Fitting a minibinder to a Pseudomonas TetR regulator

How can a small protein cover an oily patch bordered by charged and polar groups? That is the problem posed by this site on a TetR family transcriptional regulator from the Pseudomonas syringae group. Valines, isoleucines and alanines lie beside lysine, arginine and glutamate, and any polar group that loses its water on binding needs a new partner. All structures and outcomes here are predicted by computation, and none has been measured.

Target sequence: MQRLPKEVKVTIAAVAREAGVSTALIHNHYPTIAEAIREKQGRSSRAMRDVKHQDLTAERQKSLGYRQEIEELRAKLASIASINEVLLEENQMLKAKLKDRNVVELVSSQPRS

Starting binder, 65 residues in three helices: MSREEKKKEAEELLIDYIRRSDDNPDDDDAIIRGVALVILLQEAEDLSDEVFDIIYSQIREITSQ

Structure prediction before any mutation:
């Protein structure tokens, strides 16, 4: 991951890598986003200031930091999605049990709300 | 207010942010993160409303710069 070309730029390849998808998915399903990225690249290329020989180590450390933030957000989202999946399953099971218990009778109360 | 409306709005907000952004590292990184979140929002299945809204809110926060 440390062998980035030169600098972190908004490219379709960079976005695909960060999102964990193919560049084809972006082109096919998000053509307007792809177009906006290309338009920004055109602006950046023509208006690009000549970056003097910058410290490549500093640039790589910054890029690594951003990648770590994305990974943390993905992990948090995966954790939240997992919790939601469990809650949704519980909700569905409780709903099914209430339906069946209405047929049998309200002889016992459910402990959960 | 619907999920489909929020997905569409999130994509539009991101596109608008990309178009008005300047050439600076902070905007570039925000765009990369923003697009990744929009794709997650669109591609993920079986998200609860809570998780969906968390992702949606992050996209809005990024694009409100």

At the start, binder helix 1 lies against target T32, I33, A36, I37 and K40. The following loop reaches target R43 and S44, while helix 2 runs from target V10 past A19 to Y30. Each trial alters the current lead, the best design so far. Residues belong to the binder unless marked as the target's.

What does E11->Q + D23->E + R33->L do? It is predicted to be neutral, so the starting design stays. Q11 in helix 1 still touches target I33, and L33 in helix 2 still touches target I70. In the loop, the longer E23 reaches target A47 but gives up a hydrogen bond to target S44. New contacts elsewhere may offset that loss.

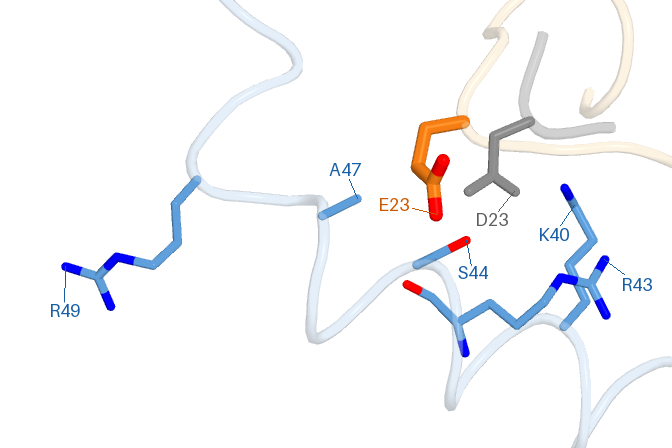
D23->E near target K40, R43, S44 and A47, with the old side chain gray, the new one orange and target residues blue. Each close-up shows one of several predicted models, with close polar atoms joined by dashes; the description keeps to bonds found in a majority of the models.

How does I15->Q + I32->P + R33->K fare? Predicted binding is far weaker, and no reliable bound arrangement emerges. I15 had covered target T32 and I33, I32 had met target E18, and R33 target I70. Proline inside helix 2 is a likely culprit because it interrupts backbone hydrogen bonding, though the trial does not isolate it.

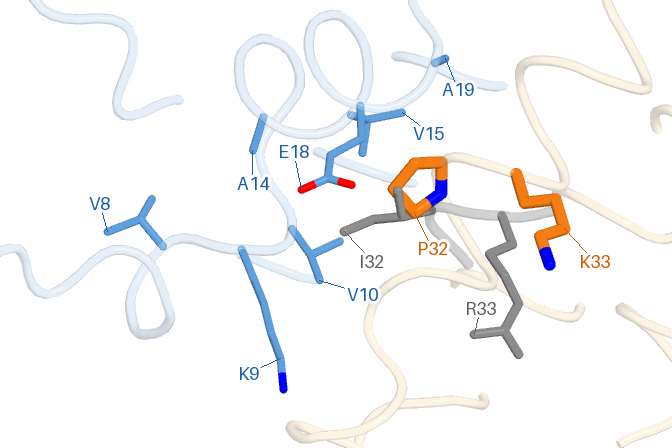
I32->P + R33->K near target V10, A14, V15 and E18.

What follows from Y17->K + S21->A + D28->N? The modelled interface improves, and all three changes are kept. In helix 2, N28 trades a salt bridge with target K40 for a hydrogen bond and also bonds to the backbone of target V8. An amide can both donate and accept hydrogen bonds, which may suit this spot. The binder shifts, bringing I32 against target A14 and V15. A21 loses serine's bond to target K40, and position 17 has no lasting contact either way.

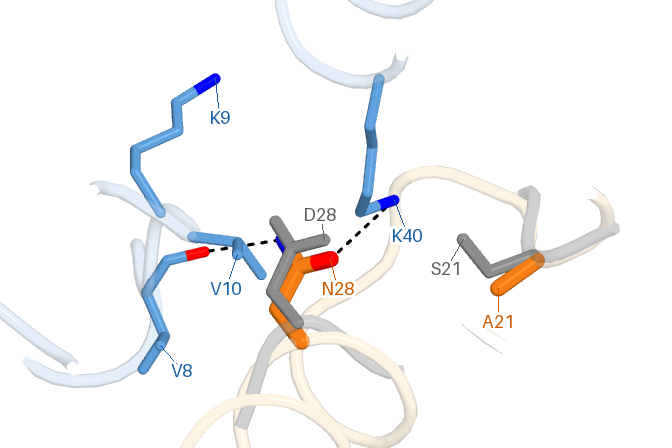
S21->A + D28->N near target V8, K9, V10 and K40, with the old binder laid onto the new pose.

What about R20->Y + L40->M? Predicted affinity falls sharply, and the binder cannot be placed with confidence. Neither original residue steadily touches the target in the current lead, so contacts do not explain this result.

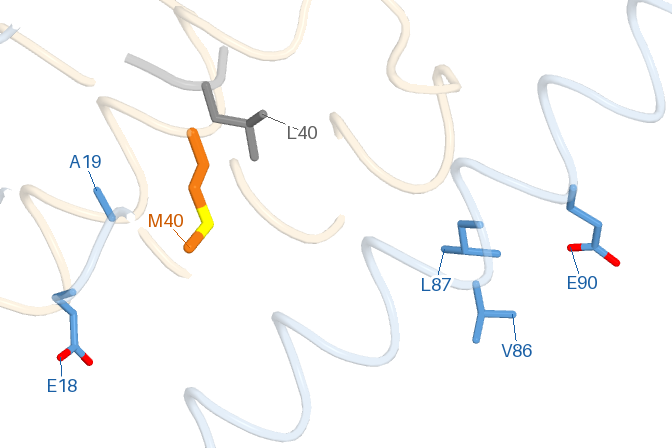
L40->M near target E18, A19, V86 and L87.

How does the design respond to I39->M + I55->V? The pair is predicted to be harmful. In helix 2, I39 nestles among target A19, V21, I26 and Y30. With methionine, the binder shifts and the contact with target I26 disappears, suggesting that branched isoleucine fits this hollow better. Position 55 in helix 3 makes no steady contact, though it could matter through the fold.

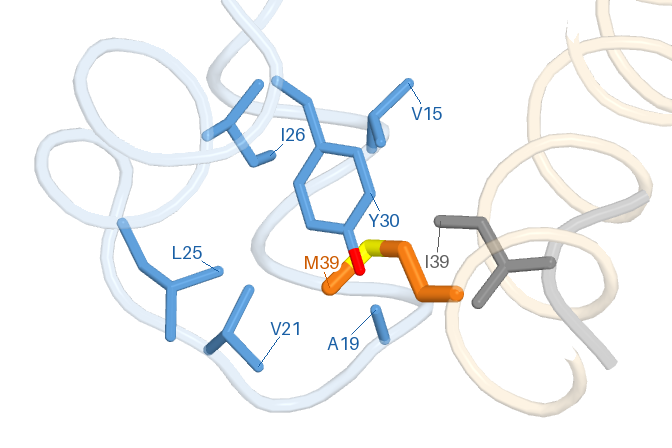
I39->M among target A19, V21, I26 and Y30.

What happens with the loop changes D23->F + S48->L? The modelled interface deteriorates badly, leaving no dependable pose. In the current lead, D23 forms a salt bridge with target K9 and a hydrogen bond with target S44, and phenylalanine can supply neither. S48 has no stable target contact, but its replacement may contribute too.

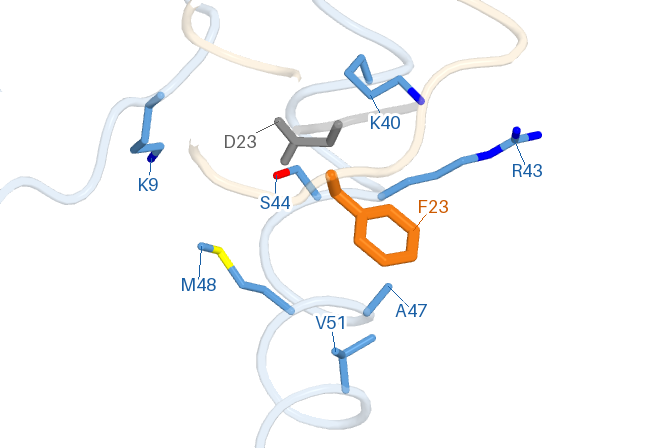
D23->F near target K9, K40, S44 and A47.

Where does I15->T + I31->A + I32->L leave the design? Predicted binding is much weaker, with no trustworthy placement. I15 had rested on target T32 and I33, I31 on target V10 and K40, and I32 on target V10, A14, V15 and E18. Shrinking two of these isoleucines and reshaping the third probably disturbs too much nonpolar packing.

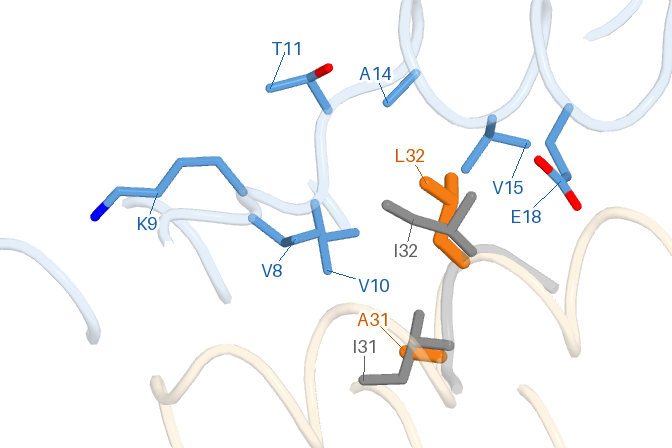
I31->A + I32->L near target V10, A14, V15 and E18, with the variant laid onto the earlier pose.

What is the effect of I15->T + E43->N? Predicted affinity falls. The smaller, more polar T15 keeps target T32 but loses target I33, while N43 in helix 2 preserves the hydrogen bond to target Y30. The binder shifts, and N28 and I31 both let go of target K40. Poorer coverage of target I33 is a plausible cause, though either change could be responsible.

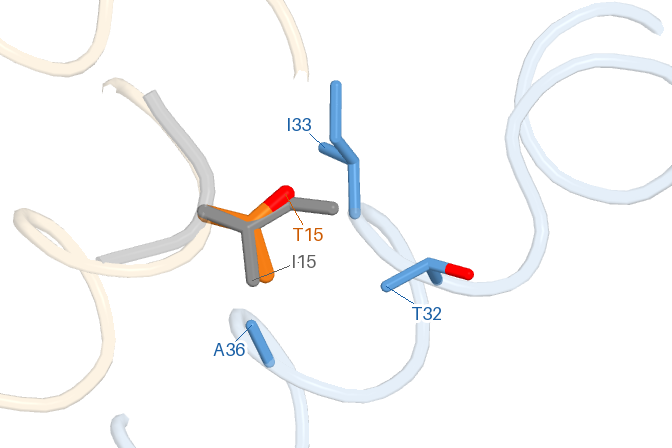
I15->T beside target T32, I33 and A36.

How does D23->V + E45->D compare? It is predicted to be deleterious. V23 lies against target S44 and A47 but forfeits aspartate's salt bridge and hydrogen bond. Loop position 45 has no steady contact before or after, so the lost polar pairing is the likelier explanation.

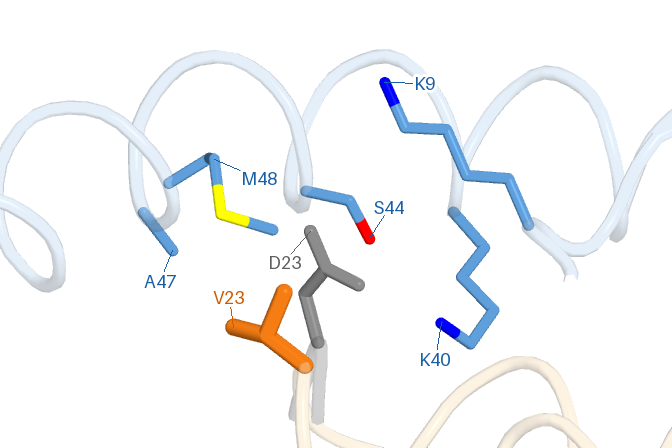
D23->V near target K9, S44 and A47.

What comes of D29->A + V35->A, both in helix 2? Predicted binding is stronger, and this becomes the current lead. Position 29 only grazes target V8 in either form. A35 keeps target V15 but releases target I33, which L14 picks up as the binder shifts. E43 gains packing against target Y30, while I32 loses target V15. Alanine favors helices, and its small size may let this one settle better.

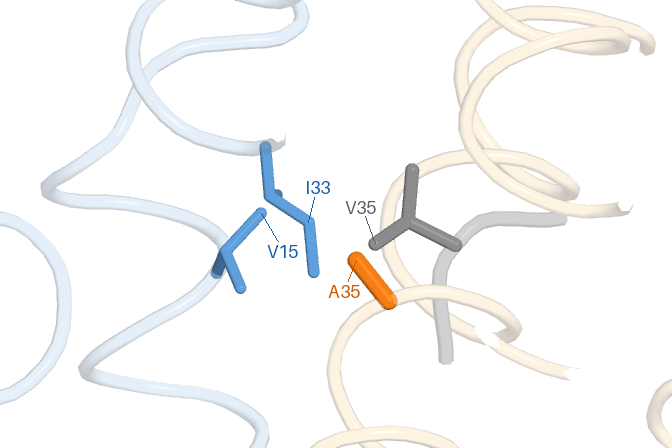
V35->A beside target V15 and I33.

What about A21->W + E43->H? The modelled interface deteriorates severely, and no convincing pose remains. A21 had only brushed target K40 and R43, and tryptophan may crowd that loop. Histidine may also fail to reproduce E43's packing against target L25 and Y30 and its hydrogen bond to the tyrosine.

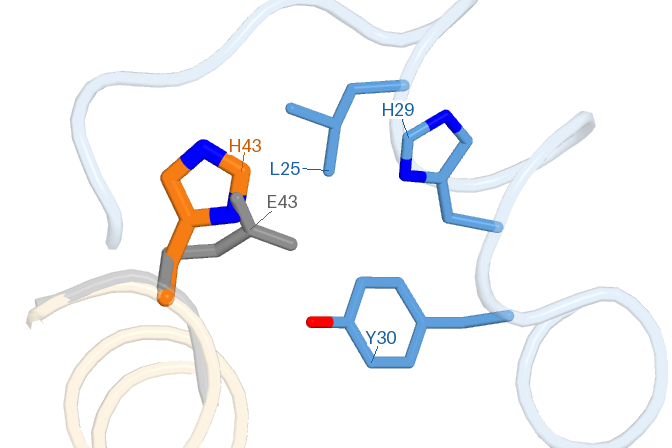
E43->H near target L25, H29 and Y30, with the variant laid onto the earlier pose.

How does D23->G + Q58->K turn out? Predicted affinity falls steeply. K58 in helix 3 gains a salt bridge to target E90, but G23 loses target S44. The binder shifts and, despite new contacts elsewhere, loses the hydrogen bonds from I18 to target R43 and from D22 and N28 to target K40. Glycine may loosen the loop more than a distant charge pair can compensate for.

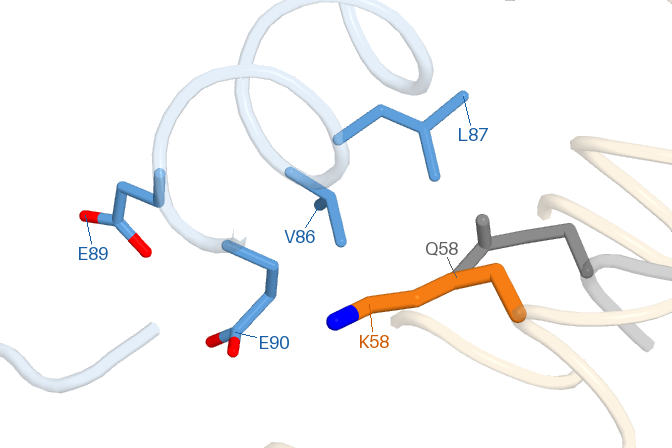
Q58->K near target V86, L87, E89 and E90.

What does A36->K + E43->D bring? It is predicted to be very harmful, with the binder's position left uncertain. A36 had sat against target E18 and A19, where lysine may not fit despite the nearby negative charge. Aspartate also shortens the side chain that reached target L25 and Y30.

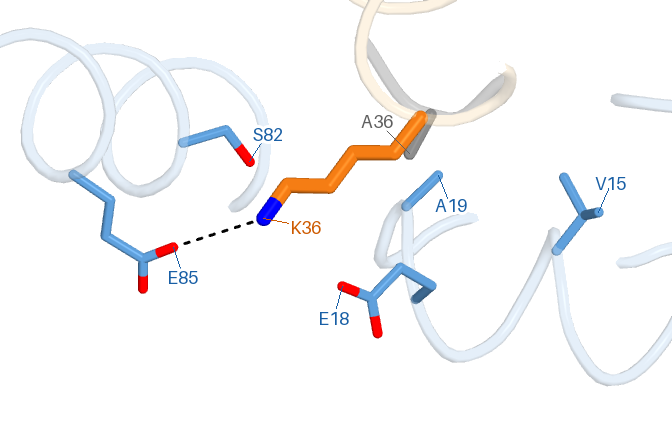
A36->K near target V15, E18 and A19.

What results from I31->H + L40->V? Predicted binding is far weaker. H31 only skims target V10 and K40, where isoleucine had packed. V40 gains target A19, but the shifted binder loses L14's contact with target I33 and the hydrogen bonds from I18 to target R43 and N28 to target K40. A polar ring probably suits position 31 poorly.

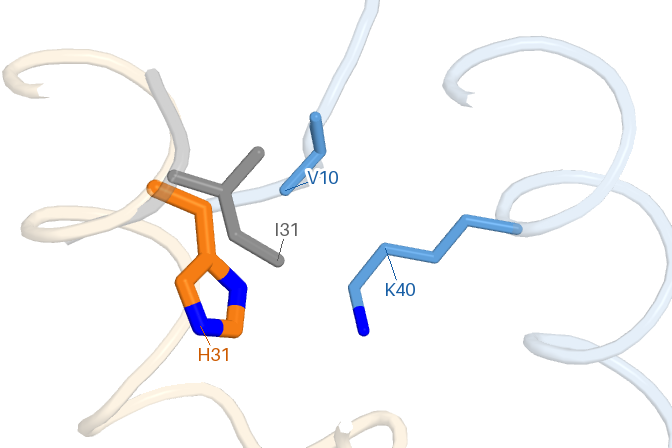
I31->H beside target V10 and K40, with the old binder laid onto the new pose.

How does P25->D + L40->R fare? The pair is predicted to be beneficial and is carried forward. At the start of helix 2, P25 had scarcely reached target V8, whereas D25 rests against it and hydrogen-bonds to its backbone. R40 bonds to the backbone of target E18, where leucine had no steady contact. The pose shifts and D23 loses its packing on target S44, but the new bonds may secure helix 2 toward both ends.

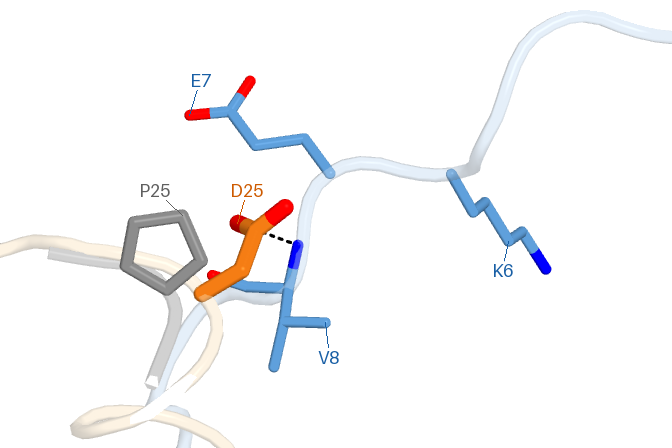
P25->D beside target K6, E7 and V8.

What happens with E11->H + V51->T? Predicted affinity is about the same, and the current lead stands. H11 adds target T32 to its contact with target I33, while I15 loses target A36, perhaps an even exchange. Position 51 in helix 3 has no lasting contact in either form.

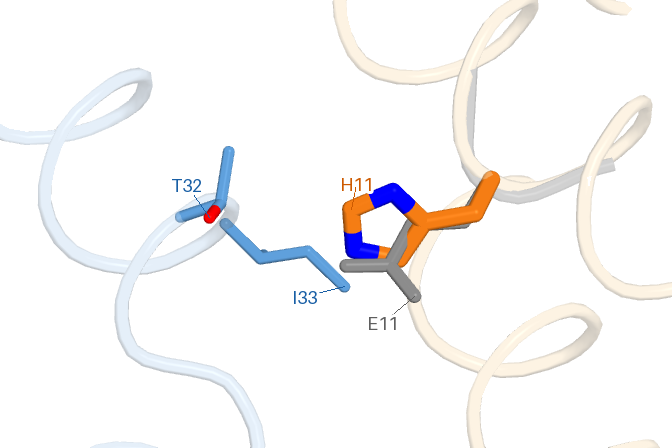
E11->H beside target T32 and I33.

What does E11->H + D22->P + S57->N do? It is predicted to be harmless but is not kept. H11 again gains target T32 as I15 loses target A36. Positions 22 and 28 lose their hydrogen bonds to target K40, while A21 gains a backbone bond to it, which may compensate. Position 57 remains without a steady contact.

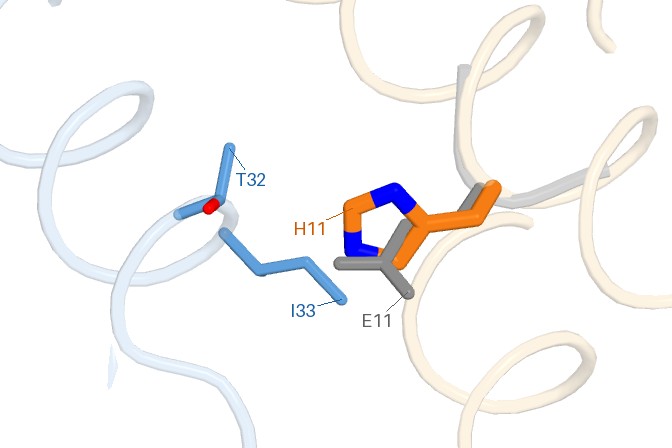
E11->H with target T32 and I33.

The best design overall is the one produced by P25->D + L40->R. It carries Y17->K + S21->A + P25->D + D28->N + D29->A + V35->A + L40->R. Its predicted binding is far stronger than the starting design's, and its interface is modelled with confidence.

Final sequence: MSREEKKKEAEELLIDKIRRADDNDDDNAAIIRGAALVIRLQEAEDLSDEVFDIIYSQIREITSQ

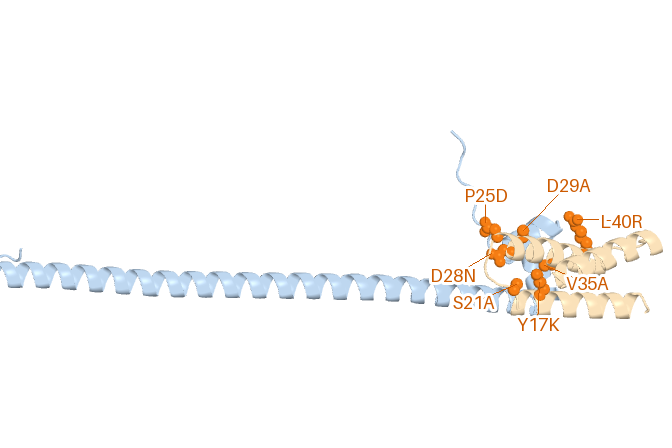
The final complex, with the target pale blue, the binder pale orange and side chains that differ from the start as orange spheres.

What does this target want from a binder? The predictions favor a nonpolar center built from two helices. L14, I15 and I18 cover the target helix from T32 to K40, I31 and I32 meet target V10, and I39 fills the hollow by target I26. Small side chains are favored at 35 and 36, facing target V15, E18 and A19.

Around that center, the predictions favor polar partners: D23 for target S44, D25 and N28 for the backbone of target V8, N28 also for target K40, R40 for the backbone of target E18, and E43 for target Y30. Position 11 appears tolerant, and helix 3 makes no steady contact in the final model. The predictions argue against proline within helix 2, smaller or polar replacements for the central isoleucines, bulk at 21 or 36, and nonpolar residues or glycine at 23. Because every trial combines changes, each of these single-position preferences remains an inference.